# Designing a minibinder for a nuclear transport factor 2 family protein

The target, a nuclear transport factor 2 family protein from a Deltaproteobacteria bacterium: MSDTSGALAADREFFKALTDGNGDALNRLLADDFILIDVMRGMEVAKTALVELVGSGQLKFESITPADVHERRYGPTAIVSGRTTMRMRFEQTSVTVQSRYVHIYIEDHGSWRMVSAQGTQIAEG

The starting minibinder, 90 residues long: GKLSEEEIEEIFDELFKKSPSQGLLFLARIAAAKLAKESGGDPDAIISALFYVIGYYSSKDESEAYEEGKEFLRENPEEARAVIEKYLAQ

Modelled complex:
Amino acid sequence: MSDTSGALAADREFFKALTDGNGDALNRLLADDFILIDVMRGMEVAKTALVELVGSGQLKFESITPADVHERRYGPTAIVSGRTTMRMRFEQTSVTVQSRYVHIYIEDHGSWRMVSAQGTQIAEG
Amino acid sequence: GKLSEEEIEEIFDELFKKSPSQGLLFLARIAAAKLAKESGGDPDAIISALFYVIGYYSSKDESEAYEEGKEFLRENPEEARAVIEKYLAQ
């Protein structure tokens, strides 16, 4: 049986929602007060902005490859950490970014919702 | 001739009133055009402009985003004209 619960499963669904451009799935996975600190500029990006950009296809995640993913749990809070290689596209411009990331989830009646995400660019190495 | 600053602002006003996201996309395209020119087409700079615009303006109420968006247009009229010609005027 596949792991269909817990923050690690939610994290896999999050990356899939990004690469699928699935704004509805993203909207369900994110808490209403979710903030992304973006890997490119370090700006705080609110849930509604991220959902719109992804769902409309304005920002495309052509691929996201996570690695070294692990979870630390503190009661109703779970912290998922890992690395990614991401290819992102806006208009005709694409970048490939390697990052270390932290995603913070809270448990809500058996479901885990992401409340915070931050990625830090790292050099290819 | 060239679109005036007032005409550029009228286009932004119409886009923003239809949807704040369309207004922000217009600003993001202008920021991307500006950074492409300044950076020699650096992809990191262009995509960073998207995140800058979305993060900066979406943290404000709509009235503030609109007024600051107009100021951004006044500071970047050449880029605004280029975006209008490329994406809005067919």
């Amino acid at each position: 049986m596949s792991d269909t619960s817990g923050a690690l499963a939610a994290d896999r669904e999050f990356f899939k929602a990004l690469t699928d451009g699935n704004g509805d799935a993203l909207n369900r996975l994110l808490a209403d007060d979710f903030i992304l600190i973006d890997v490119m500029r370090g700006m705080e990006v609110a849930k509604t902005a991220l959902v719109e950009l992804v769902g409309s296809g304005q920002l495309k995640f052509e691929s996201i490859t996570p690695a070294d993913v692990h979870e630390r749990r503190y009661g109703p809070t779970a912290i998922v950490s890992g690395r990614t290689t991401m290819r992102m596209r806006f208009e005709q411009t694409s970048v490939t970014v390697q990052s270390r990331y932290v995603h913070i989830y809270i448990e809500d009646h058996g479901s885990w919702r992401m409340v915070s995400a931050q990625g830090t660019q790292i050099a290819e190495g | 001739g060239k679109l005036s600053e007032e005409e550029i602002e009228e286009i932004f006003d119409e886009l923003f009133k239809k949807s704040p996201s369309q207004g922000l996309l217009f600003l993001a395209r202008i920021a991307a055009a500006k950074l492409a020119k300044e950076s020699g087409g650096d992809p990191d700079a262009i995509i960073s402009a998207l995140f800058y615009v979305i993060g900066y303006y979406s943290s404000k109420d709509e009235s503030e985003a609109y007024e600051e968006g107009k100021e951004f247009l006044r500071e970047n009229p050449e880029e605004a004209r280029a975006v209008i010609e490329k994406y809005l005027a067919q």

The target site spans a helix carrying Glu52 and Leu53, strands bearing Met88, Phe90 and Val95, and loops containing Met40, Arg41, Gln58 and Glu91. The binder initially meets it mainly through helix 3, with further contacts from helices 2 and 5. All structures and binding effects here come from computation rather than measurement.

Each mutant is compared with the parent sequence, the best design so far. Changes always refer to binder residues.

## 1. P43I and Y87F

Would P43I with Y87F be worth keeping? No, predicted binding declines.

In binder helix 3, Ile43 packs against target Thr93, Ser94 and Val95, which proline only grazed. In helix 5, Phe87 loses tyrosine's hydrogen bond and packing with target Glu91. The binder shifts, pulling its Ile47 off target Thr93 and Val95.

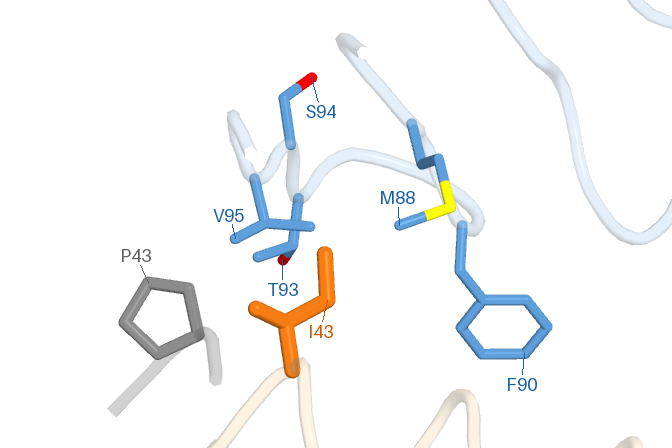
P43I near target Thr93, Ser94 and Val95, with the old side chain gray, the new one orange and target residues blue. Only one of the repeated predictions is pictured each time, with dashes for its possible hydrogen bonds; the text counts only contacts that most of the models share.

## 2. Y87F

Is Y87F alone predicted to bind more or less avidly than the parent sequence? About equally.

Removing the hydroxyl again ends steady contact with target Glu91, so that bond seems dispensable. This points to P43I, alone or in combination, as the previous mutant's problem. The parent sequence stays.

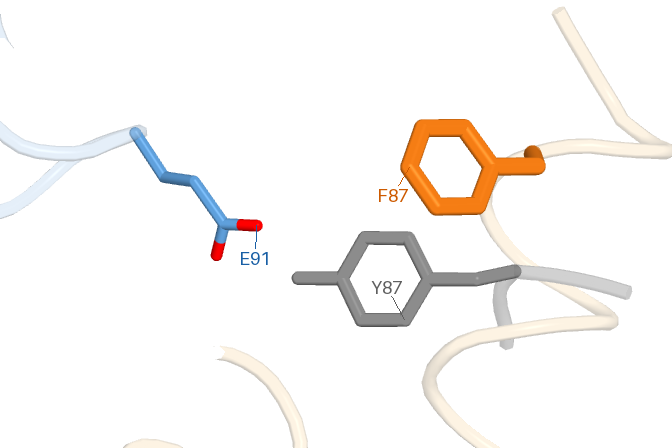
Y87F beside target Glu91.

## 3. A32E

Can A32E be ordered without worrying about binding? No, binding is expected to drop.

Ala32, in binder helix 2, lightly touches target Phe90. A larger, charged side chain may fit poorly beside that ring, but this mutant cannot be placed reliably on the target, so the reason is uncertain.

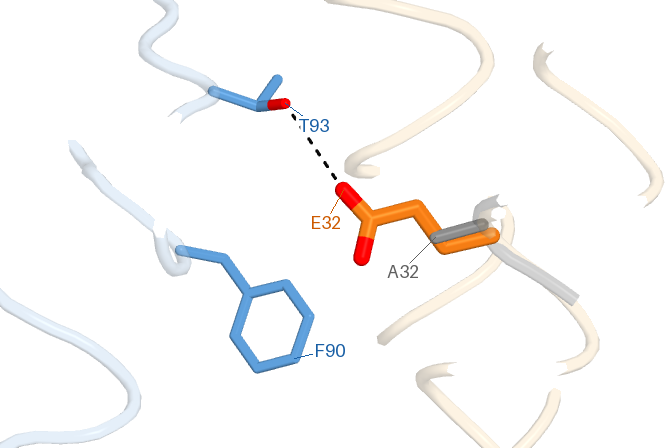
A32E near target Phe90 and Thr93.

## 4. D44Q

Does D44Q help, hurt or do neither? It helps predicted binding.

In binder helix 3, glutamine keeps aspartate's packing against target Met40 and adds a hydrogen bond to target Gln121. Greater reach and no charge plausibly suit this partly greasy spot. D44Q is carried forward.

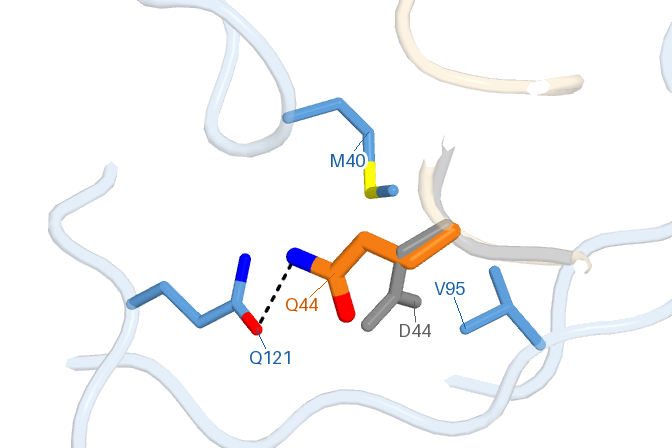
D44Q with target Met40, Val95 and Gln121.

## 5. P43R and I46L

Would adopting P43R with I46L pay off? No, computed binding weakens.

Both lie in binder helix 3, where Pro43 and Ile46 rest on target Thr93. Arg43 only brushes it, Leu46 moves to target Phe90, and binder Ile47 leaves Thr93 and Ser94. Loosening this strand may be the cost, though neither change is isolated.

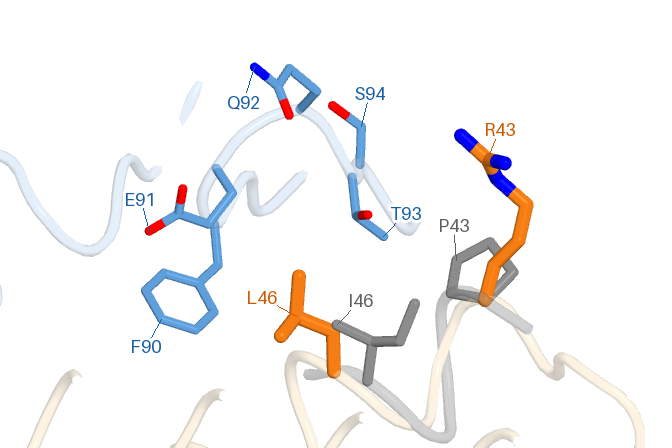
P43R and I46L near target Phe90, Thr93 and Ser94.

## 6. F51M

Should F51M bind more or less avidly than the parent sequence? Less avidly, by prediction.

Phe51, in binder helix 3, lies against target Asp38, Met40, Leu59 and Met88. Methionine keeps Asp38 and Met40 but trades the others for Leu53. A flexible chain probably fills this hollow less well than a broad ring.

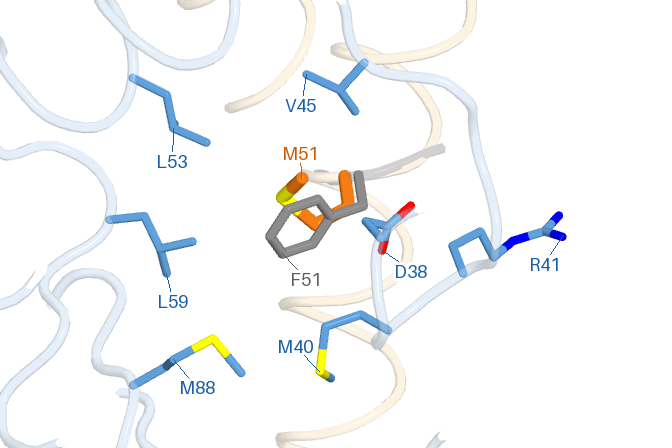
F51M among target Asp38, Met40, Leu53, Leu59 and Met88.

## 7. L25N

Is L25N safe to order? Yes, predicted binding holds about steady.

Leu25, in binder helix 2, packs against target Gln58. The similarly sized asparagine packs against target Glu52 and makes a backbone hydrogen bond with Gln58, so this polar edge apparently accepts either. With no clear gain, leucine stays.

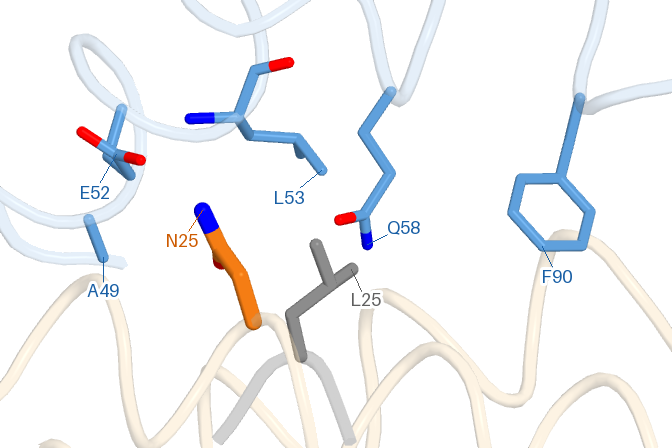
L25N near target Glu52, Leu53 and Gln58.

## 8. S48G

How does S48G rate: helpful, harmful or neutral? Helpful, as modelled.

Binder helix 3 gives up serine's hydrogen bond to the backbone of target Met40, and glycine scarcely touches that loop. However, binder Ile47 gains target Met88, and binder Ile54 gains target Val45. Removing the side chain may let the helix settle better. S48G is kept.

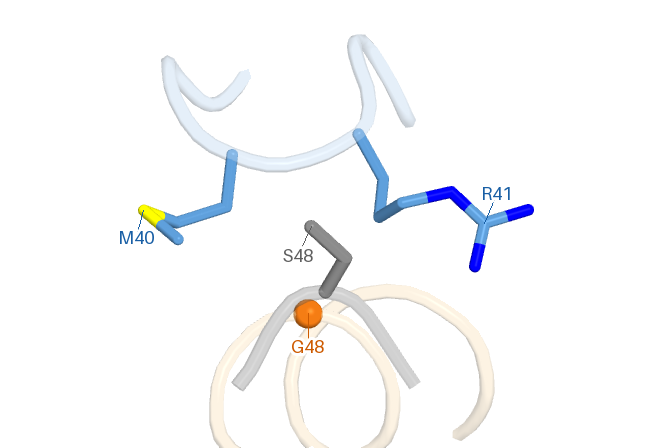
S48G beside target Met40 and Arg41.

## 9. A33H

If A33H were adopted, would it be worth keeping? Yes, predicted binding improves.

Ala33, in binder helix 2, has no lasting target contact. Histidine packs against target Phe90 and hydrogen-bonds to target Glu91, its polar ring seemingly suiting both neighbors. A33H joins the parent sequence.

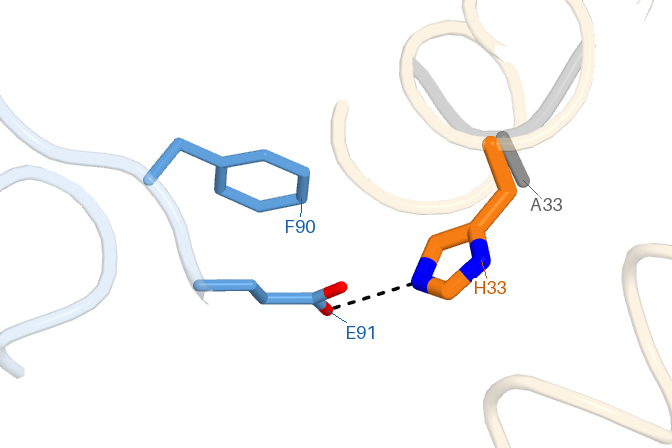
A33H with target Phe90 and Glu91.

## 10. Q90N

Is Q90N expected to bind more or less avidly? About equally.

Neither amide makes steady target contact from the binder's last position, so shortening it probably matters little. Glutamine stays.

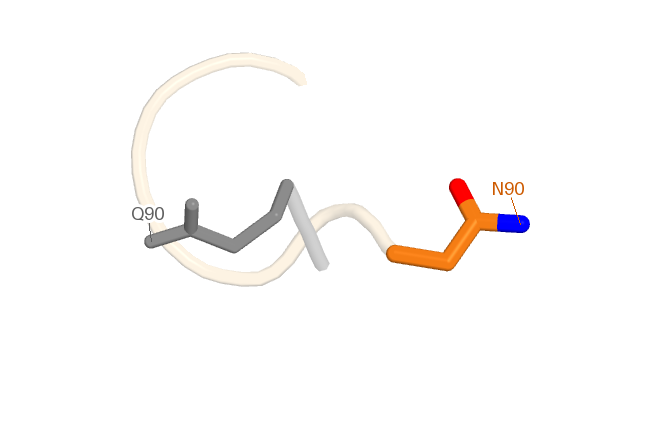
Q90N, with no target residue near enough to draw.

## 11. F51Y

Can F51Y be ordered without risking binding? No, predicted binding falls.

Tyrosine keeps the ring's contacts with target Asp38, Met40 and Leu59, exchanging Leu53 for Met88. Elsewhere, binder His33 loses target Phe90, and binder Ile54 loses target Val45. The hydroxyl may be awkward to accommodate in this largely nonpolar hollow.

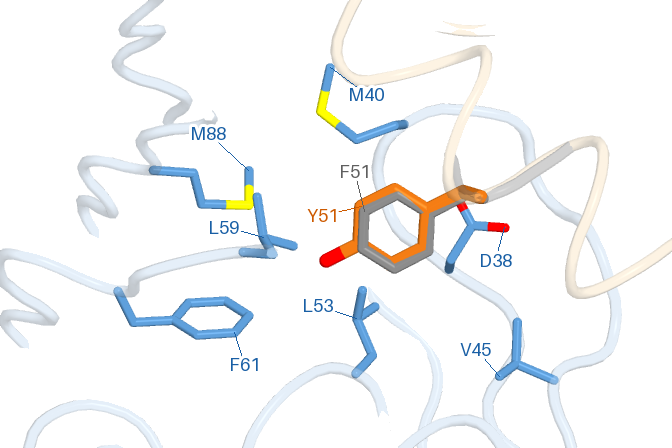
F51Y among target Asp38, Met40, Leu53, Leu59 and Met88.

## 12. I47V and F51Y

Do I47V and F51Y together help, hurt or do neither? They hurt computed binding.

In binder helix 3, the shorter Val47 retains target Met40, Thr93 and Val95 but loses Met88 and Ser94. Tyr51 again swaps target Leu53 for Met88. Since F51Y is unfavorable alone, valine's own effect is unclear.

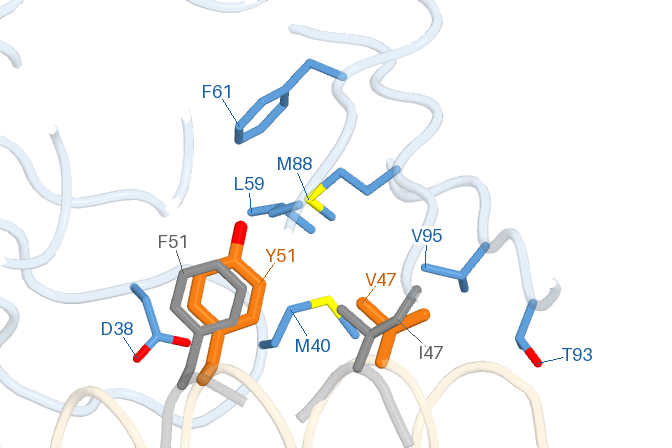
I47V and F51Y near target Met40, Leu59, Met88 and Val95.

## 13. L25A

Would L25A be worth adopting? No, modelled binding declines.

Binder Leu25 now packs against target Glu52, Leu53 and Gln58, with a backbone hydrogen bond to Gln58. Alanine merely skims Gln58. Given that asparagine is tolerated in an earlier parent sequence, size seems more important here than greasiness.

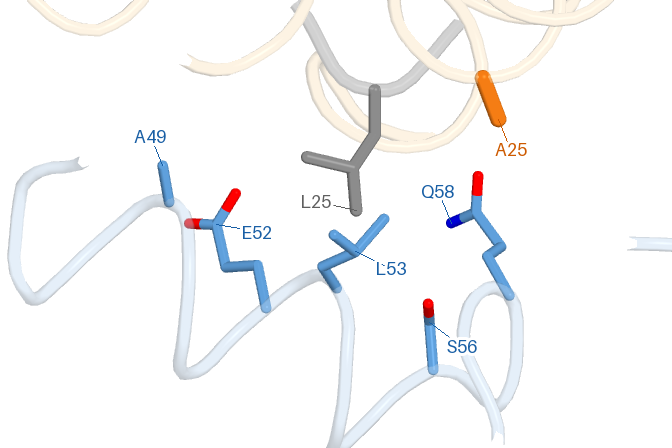
L25A near target Glu52, Leu53 and Gln58.

## 14. R29M and K86S

Is the mutant with R29M and K86S predicted to bind more or less avidly? More avidly.

Arg29 in binder helix 2 and Lys86 in helix 5 both give up salt bridges to target Glu91. Met29 still packs against target Gln58 and Phe90, though without arginine's hydrogen bond to Gln58, while Ser86 hardly reaches Glu91. Exposed salt bridges often add little, and methionine may suit Phe90, but the credit cannot be divided. Both changes are kept.

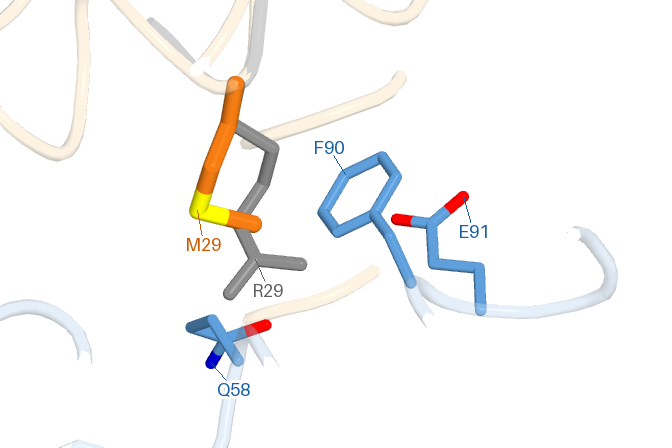
R29M with target Gln58, Phe90 and Glu91.

## 15. I46E

Can I46E be ordered without concern? No, predicted binding drops sharply.

Ile46, in binder helix 3, packs against target Thr93. Glutamate hydrogen-bonds to Thr93 and packs against it and Phe90, but brings negative charge close to target Glu91. Binder His33 also loses its hold on Phe90 and Glu91. Repulsion likely outweighs the new bond.

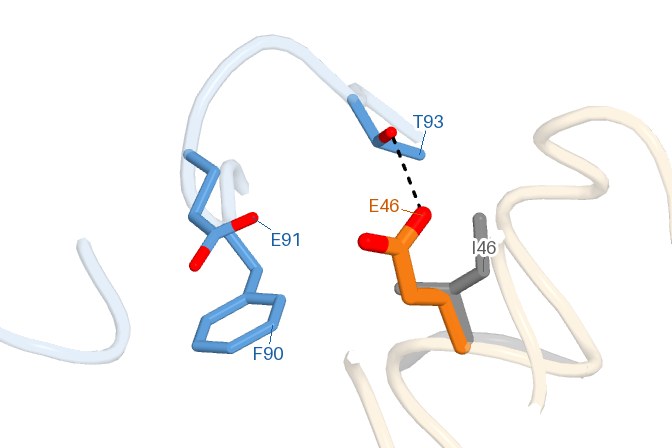
I46E near target Phe90, Glu91 and Thr93.

## 16. Y52D and Y56F

Are Y52D and Y56F together helpful, harmful or neutral? Very harmful to predicted binding.

In binder helix 3, Tyr52 lies against target Arg41 and Met43. Aspartate forms a salt bridge with Arg41 but loses Met43, which binder residue 56 only grazes with either ring. Losing Tyr52's broad surface is the likelier cause, although neither change is tested alone.

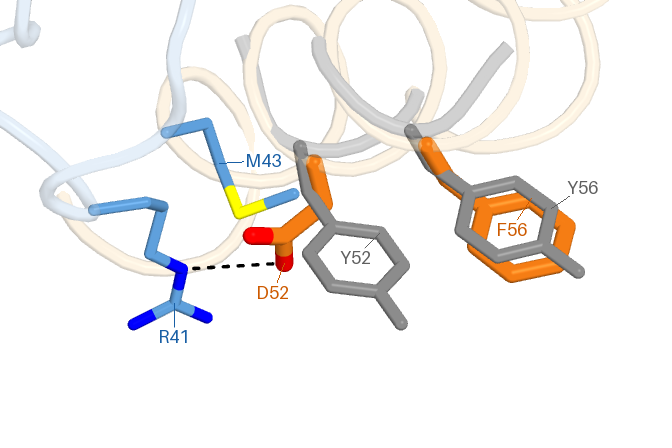
Y52D and Y56F beside target Arg41 and Met43.

## 17. Q22K and I54L

Would Q22K with I54L be worth keeping? Yes, computed binding improves.

In binder helix 2, Lys22 keeps glutamine's packing against target Glu52 and adds a salt bridge. In helix 3, Leu54 retains target Ala49 and Leu53 but releases Val45, and binder Ser58 gains a hydrogen bond to the backbone of target Ala46. Charge pairing, better seating or both could explain the gain. Both changes are carried forward.

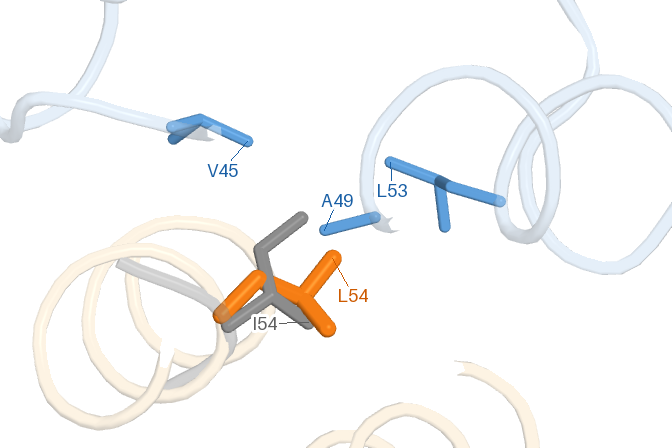
I54L with target Val45, Ala49 and Leu53.

## 18. G55A

Should G55A bind more or less avidly than the parent sequence? Less avidly, by prediction.

Gly55, in binder helix 3, just touches target Met43, Glu44 and Val45. Alanine packs against Met43, but binder residues 21, 22 and 25 lose contacts with the target helix. The added methyl may wedge the surfaces apart.

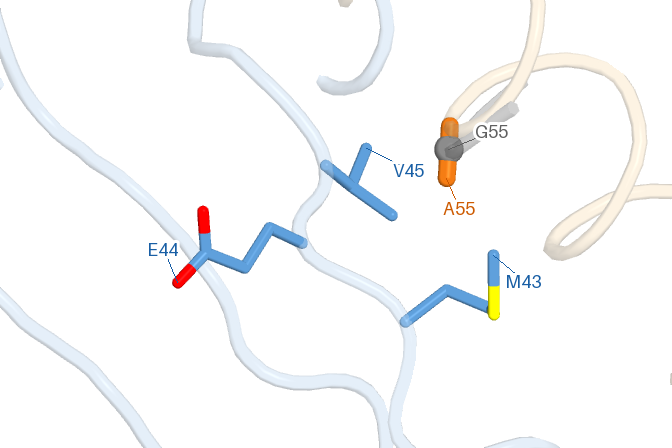
G55A beside target Met43, Glu44 and Val45.

## What the target wants from a binder

The best design overall is mutant 17: GKLSEEEIEEIFDELFKKSPSKGLLFLAMIAAHKLAKESGGDPQAIIGALFYVLGYYSSKDESEAYEEGKEFLRENPEEARAVIESYLAQ

It carries Q22K, R29M, A33H, D44Q, S48G, I54L and K86S. Its modelled interface is confident, and its predicted binding is far better than the starting design's.

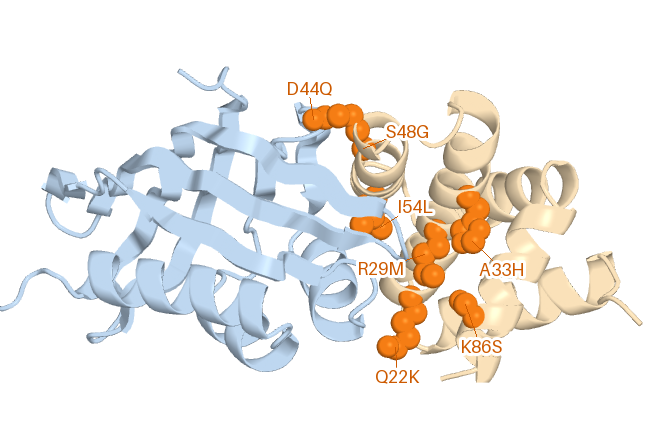
The whole final complex, with the target pale blue, the binder pale orange and side chains that differ from the start as orange spheres.

The predictions favor a largely nonpolar face on binder helix 3: Ile46 against target Phe90 and Thr93, Ile47 between target Met40 and the strands, and Phe51 against target Met40, Leu53 and Leu59. Binder Tyr52 covers target Arg41 and Met43, while binder Leu54 meets target Ala49 and Leu53. Glycine is preferred at binder positions 48 and 55, and glutamine over aspartate at 44.

On binder helix 2, they favor a medium-sized residue at 25 and histidine at 33, facing target Phe90 and Glu91. Lysine at 22, opposite target Glu52, and methionine at 29 also belong to the favored design, though each arrives with a second change.

The predictions argue against acids at binder positions 32, 46 and probably 52, against methionine or tyrosine at 51, and tentatively against replacing Pro43. Around this site, a new hydrogen bond or salt bridge seems worthwhile only when the surrounding packing survives.